Researcher: The target is a PPC domain-containing protein from Pseudomonadota.

Target sequence: MTLHANDTTTRDDHTPPIHVEEGRLGKLVMARLKPNQDLTESVEALCRQHGMKTAIVRGAIGSLIDAHLQYATPNGPREMEINGPGVEILNVFGEIGFSDGRGNPHPLQGVVADTDGKIFAGRFVRGANLSFITIEITLQEWVAVKQQEAVPA

Starting nanobody: QGQLVESGGGLVQPGGSLRLSCADAGSFASAVFMGWYRQAPGKERELVARIFKRGTINYADFVKGRFTISRDNAKSTLYLQMNSLKPEDTAMYYCAKPVISGDGDTVEYWGQGTRVTVSA

Predicted structure:
Amino acid sequence: MTLHANDTTTRDDHTPPIHVEEGRLGKLVMARLKPNQDLTESVEALCRQHGMKTAIVRGAIGSLIDAHLQYATPNGPREMEINGPGVEILNVFGEIGFSDGRGNPHPLQGVVADTDGKIFAGRFVRGANLSFITIEITLQEWVAVKQQEAVPA
Amino acid sequence: QGQLVESGGGLVQPGGSLRLSCADAGSFASAVFMGWYRQAPGKERELVARIFKRGTINYADFVKGRFTISRDNAKSTLYLQMNSLKPEDTAMYYCAKPVISGDGDTVEYWGQGTRVTVSA
């Protein structure tokens, strides 16, 4: 059976093109959070305070009182509480000012270690990841240069 | 998930006390934490206190021991005991709970608020 070139045998996906945005690095902000400040809320506040509409979290060093992460599993989404005090931050990555098309900010994500050194990874639940002593954060402003033509996948 | 209803606000003299309540028609089990926030006229909403499932409590610096957050899990009710009230505590007070959606997004449920006015 011969089907049309755009027939059901290749009635494949509607594959949208790759979205590309060109930018440059703007100001660099390094800050030290005080105890009991939420990681995500603090990054958002730093961006507002320094006029950075879009920014990239370059990294963070420090510890959390407890950590609250979330991640997808085969049995559905899962929240995980990592008990402290003093959950070590190994990695934080994220982008501020970028959204999921509905205006919801992307969560920060990364890796922590509990007091026994067990490693956990996931997305940081906003408001639930309070600094234990300090968190030193590095933010890099993203400055849009010009609108890019969409690139097909 | 859940509807939050605040109550207990009112007019009080400086130095007075109020106890705010937040009733949750749903369950606290779905929330990472429960929190009280306030918004004074012309100002941004700010954290007052939050309490986590395991009992960790976080107070804003301006509280300075004057307020106490607590909860009654059997009644699904969150409380804020406010003592030594000052005129600068005048604001609309809200309770909130963040809930994790299936896509990993945090969805914040907010109450309608209860007004607290502290004046001579």

Modeller: Every structure here is predicted, and every effect rests on a computed score for the interface rather than a measurement.

Researcher: Numbering each chain sequentially, what does V32N do in CDR1, where the binder's valine rests against target His68?

Modeller: It outperforms the start in silico and becomes the baseline. Asn32 stays against His68 and hydrogen bonds to both it and target Glu79, which probably explains the gain. The backbone of binder Ile57 also bonds to target Asn36.

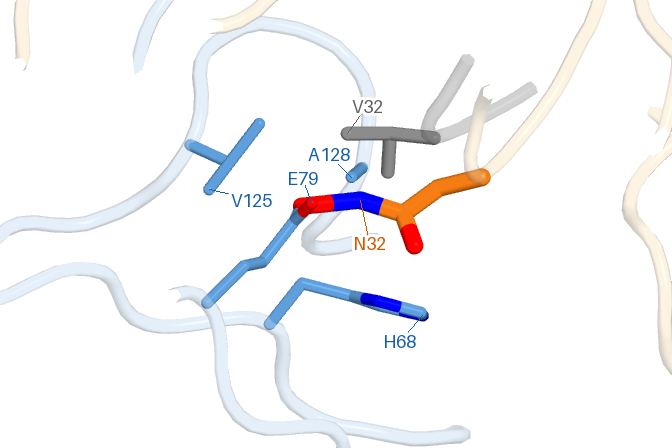
V32N near target His68, Glu79, Val125 and Ala128, with the old side chain gray, the new one orange and target residues blue. These views use one predicted model apiece and draw its polar contacts as dashes; the text goes by what most predictions agree on, which may be fewer bonds.

Researcher: What about F52T with E108K? Phe52 in CDR2 lies against target Ala128 and Leu130, while Glu108 in CDR3 has no consistent partner.

Modeller: This design is far inferior by the score, with no reliable placement on the target. Lost hydrophobic packing is a plausible cause, but the charge reversal could also contribute.

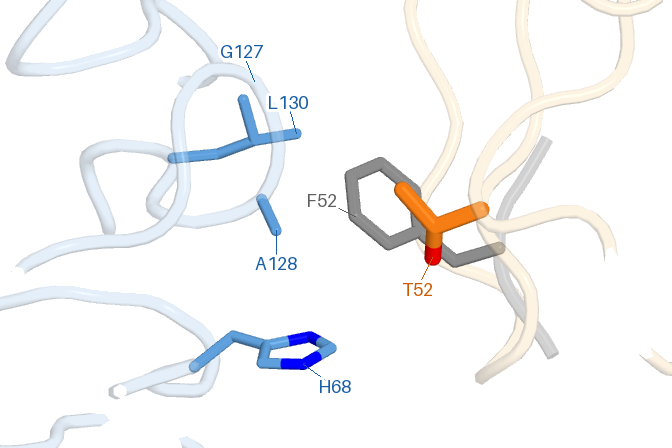
F52T beside target His68, Gly127, Ala128 and Leu130.

Researcher: Arg50 in CDR2 forms a salt bridge with target Glu41 and lies along Gly127, hydrogen bonding to its backbone. How does R50H fare?

Modeller: It is much less likely to bind, by the model, and its position is uncertain. Histidine, shorter and mostly neutral, presumably cannot serve both partners.

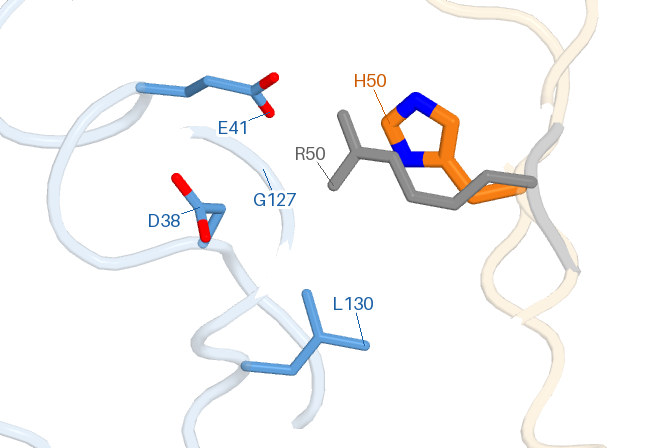
R50H overlaid on the baseline pose, with target Asp38, Glu41, Gly127 and Leu130.

Researcher: And F52W, changing the ring that meets target Ala128 and Leu130?

Modeller: It underperforms badly in silico, and no dependable complex emerges. The larger ring may not fit where phenylalanine does.

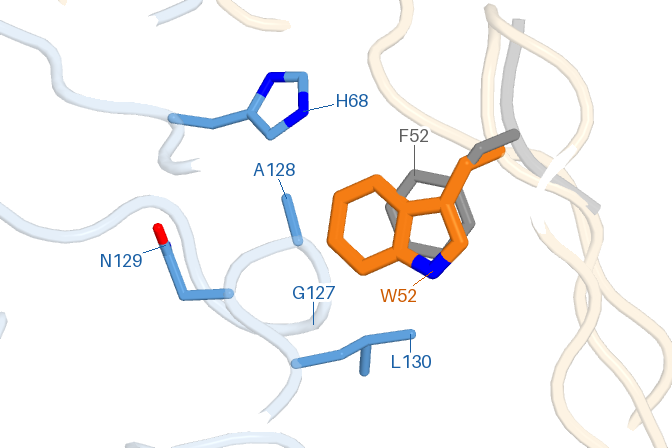
F52W overlaid on the baseline pose, with target His68, Gly127, Ala128, Asn129 and Leu130.

Researcher: What does R50L do in place of the arginine that engages target Glu41 and Gly127?

Modeller: By the score it is far inferior, with no settled binding geometry. Leucine's side chain offers neither charge nor hydrogen bonds, which this spot appears to need.

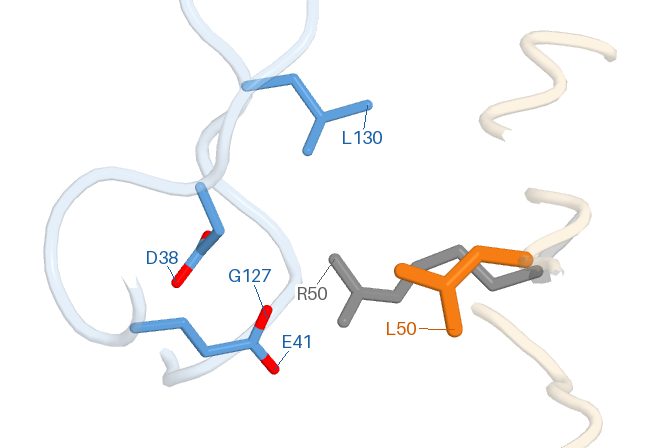
R50L overlaid on the baseline pose, with target Asp38, Glu41, Gly127 and Leu130.

Researcher: In CDR3, Thr106 hydrogen bonds to target Gln70 and touches Val125. What happens with T106E?

Modeller: The score is about level, so the baseline keeps threonine. Glu106 gives up the Gln70 bond, lies against target Val125 and Arg126, and bonds to the Arg126 backbone, while binder Ile100 meets Gln70. Gains and losses may cancel.

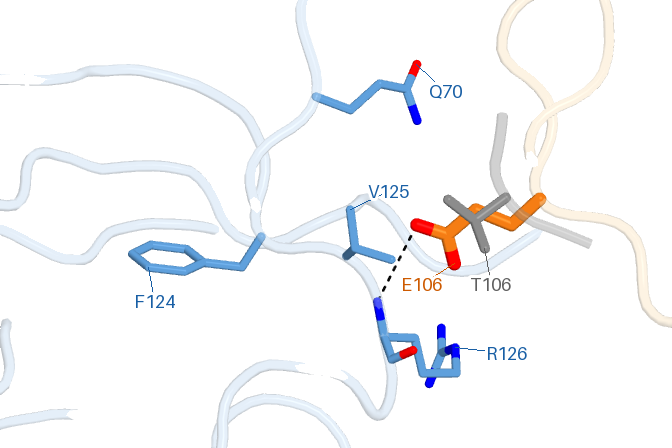
T106E with target Gln70, Phe124, Val125 and Arg126.

Researcher: And T106Q, replacing that same threonine beside target Gln70 and Val125?

Modeller: This one is superior by the score and is carried forward. Gln106 leans on target Arg126 and hydrogen bonds to its backbone. A neutral amide may suit that backbone, though glutamate makes similar contacts, so the difference is not fully explained.

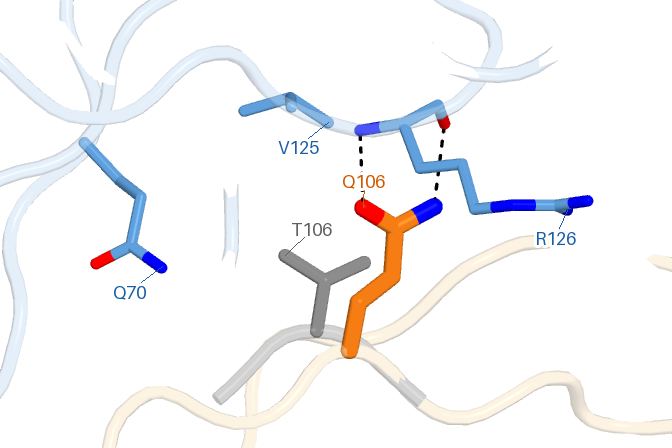
T106Q with target Gln70, Val125 and Arg126.

Researcher: How do N32V and K53R do together? Asn32 now touches target His68 and bonds to Glu79, while Lys53 in CDR2 only grazes target Glu81.

Modeller: The model rates the pair more likely to bind, and both enter the baseline. The restored Val32 sits against target His68 and Ala128, and Arg53 forms a salt bridge with Glu81. Since valine trails asparagine in the earlier comparison, the bridge is a plausible reason, but no design isolates K53R.

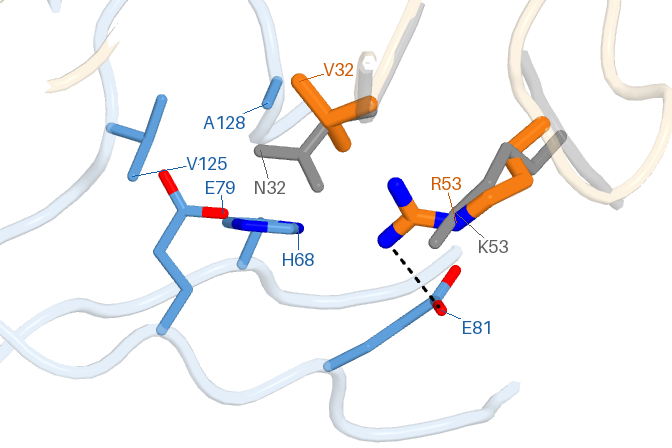
N32V and K53R with target His68, Glu79, Glu81, Val125 and Ala128.

Researcher: What about I100L with Q106Y in CDR3? Ile100 rests on target Pro77 and Glu79. Gln106 contacts target Val125 and Arg126 and keeps its backbone bond.

Modeller: The design underperforms in silico and is dropped. Leu100 retains only Pro77. Tyr106 leaves Arg126, lying against target Gln70, Glu79 and Val125 and bonding to Glu79, while binder Val32 loses target Ala128. The new contacts apparently fail to repay the losses, though either change could be responsible.

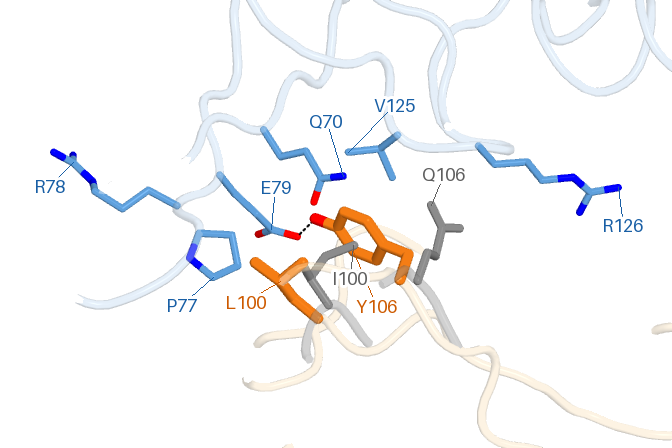
I100L and Q106Y with target Gln70, Pro77, Arg78, Glu79, Val125 and Arg126.

Researcher: What does F52N do to the side chain facing target Ala128 and Leu130?

Modeller: Binding becomes far less likely, by the model, which finds no convincing arrangement. A small polar amide probably cannot cover this hydrophobic patch. Taken with tryptophan, that suggests both shape and nonpolar character matter.

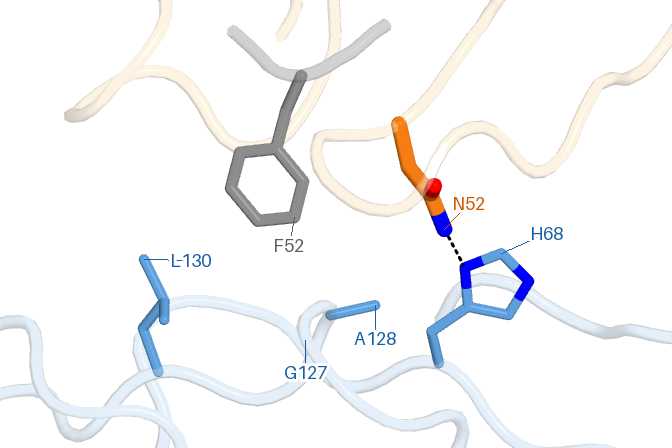
F52N beside target His68, Gly127, Ala128 and Leu130.

Researcher: In CDR3, Ser101 brushes target Pro77, and Gly102 brushes target Gly76 and Pro77. What comes of S101F with G102L?

Modeller: They are inferior by the score, so neither stays. Phe101 still only skims Pro77, and Leu102 skims target Ala72, Gly76 and Pro77, although binder Ile100 gains target Val125. The bulk adds little packing, and losing glycine may strain the loop, but the two changes cannot be separated.

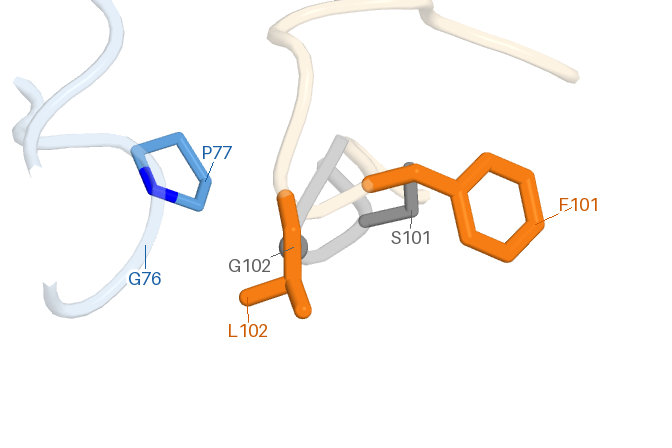
S101F and G102L near target Gly76 and Pro77.

Researcher: Arg54 in CDR2 lies against target Glu81 and Asn83, hydrogen bonding to the latter. How does R54N compare?

Modeller: It roughly ties in silico, and arginine remains. Asn54 bonds to target Asp66 instead. Binder Gln106 no longer rests against target Arg126, but touches Gln70 and Pro107 and bonds to Gln70. These replacements may compensate.

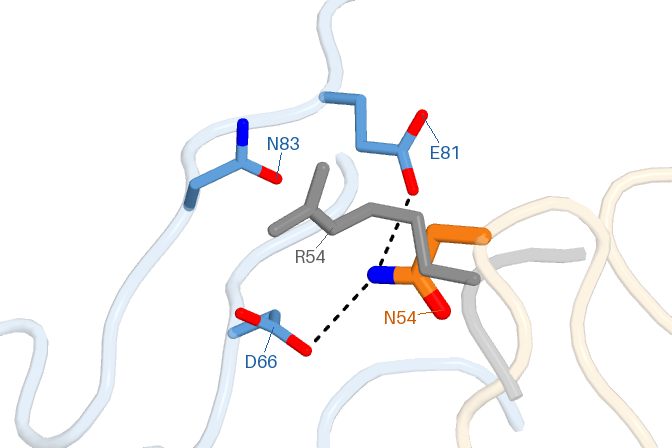
R54N with target Asp66, Glu81 and Asn83.

Researcher: And I57L? In this baseline, Ile57 in CDR2 has no persistent contact with the target.

Modeller: Leucine outperforms isoleucine in silico and joins the baseline. It has no persistent contact either, so the contacts do not explain the gain.

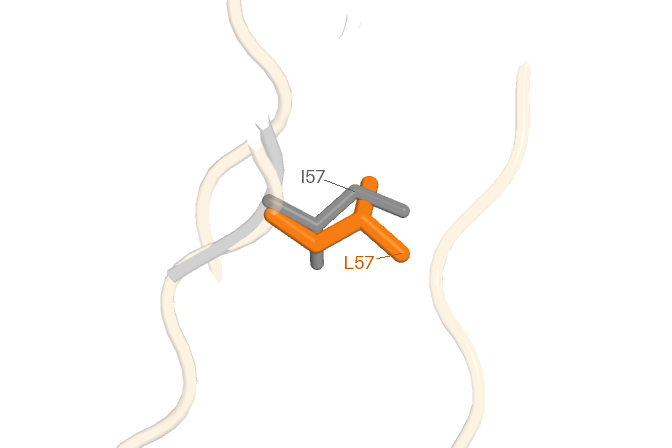
I57L, with no target residue close enough to be drawn.

Researcher: What about R54N with Q106E? Arg54 now forms a salt bridge with target Asp66 and touches Glu81 and Asn83. Gln106 rests on target Arg126 and bonds to its backbone.

Modeller: The pair is far inferior by the score and cannot be placed reliably. Each new residue is tolerated alone in an earlier baseline, although glutamate only matches threonine, which glutamine beats. Together they make the binder more negative, perhaps too much so for a site with several acidic residues.

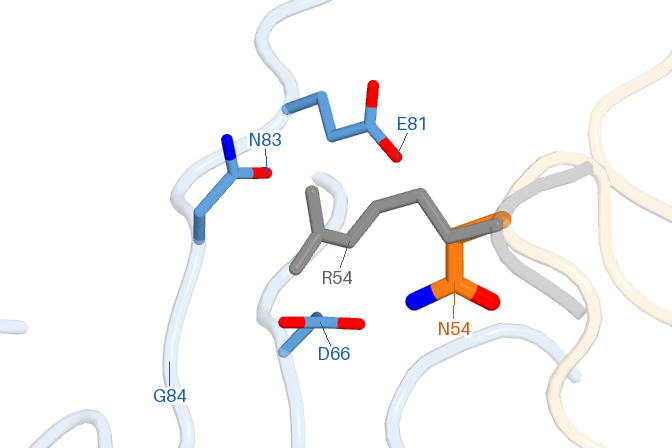
R54N overlaid on the baseline pose, with target Asp66, Glu81, Asn83 and Gly84.

Researcher: How do R50Y and N58L fare in CDR2? Arg50 still holds target Glu41 and Gly127, while Asn58 bonds to the backbone of target Asn36 and touches Leu130.

Modeller: They underperform heavily in silico, leaving the binding geometry unresolved. Losing the salt bridge would fit the other Arg50 replacements, but leucine also lacks asparagine's hydrogen bonding amide, and its share is unknown.

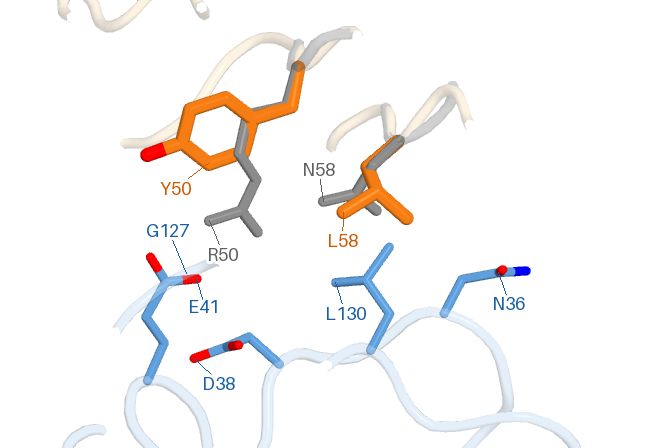
R50Y and N58L overlaid on the baseline pose, with target Asn36, Asp38, Glu41, Gly127 and Leu130.

Researcher: Which design comes out best overall?

Modeller: The one carrying K53R, I57L and T106Q, with valine back at position 32. It is far superior to the start by the score, and its interface is predicted with confidence.

Final sequence: QGQLVESGGGLVQPGGSLRLSCADAGSFASAVFMGWYRQAPGKERELVARIFRRGTLNYADFVKGRFTISRDNAKSTLYLQMNSLKPEDTAMYYCAKPVISGDGDQVEYWGQGTRVTVSA

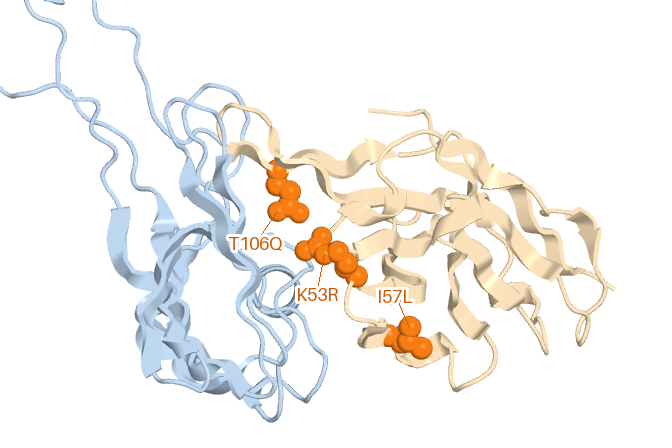
The final complex, with the target pale blue, the binder pale orange and side chains that differ from the start as orange spheres.

Researcher: What does this target want from a binder?

Modeller: The predictions most clearly favor two CDR2 residues: Arg50, long and positive, reaching target Glu41 and the Gly127 backbone, and Phe52, a nonpolar ring covering target Ala128 and Leu130. Around them, binder Val32, Phe33 and Ile100 supply packing, and Asn58 bonds to the target backbone.

They also favor the design with arginines at 53 and 54, facing target Glu81 and Asp66, although position 54 can accept asparagine, as can 32. Glutamine is preferred at 106, where it reaches the backbone of target Arg126, and leucine at 57, for unclear reasons.

The predictions argue against replacing Arg50 or Phe52, adding bulk at 101 and 102 together, pairing Leu100 with Tyr106, or removing the positive charge at 54 while adding a negative one at 106.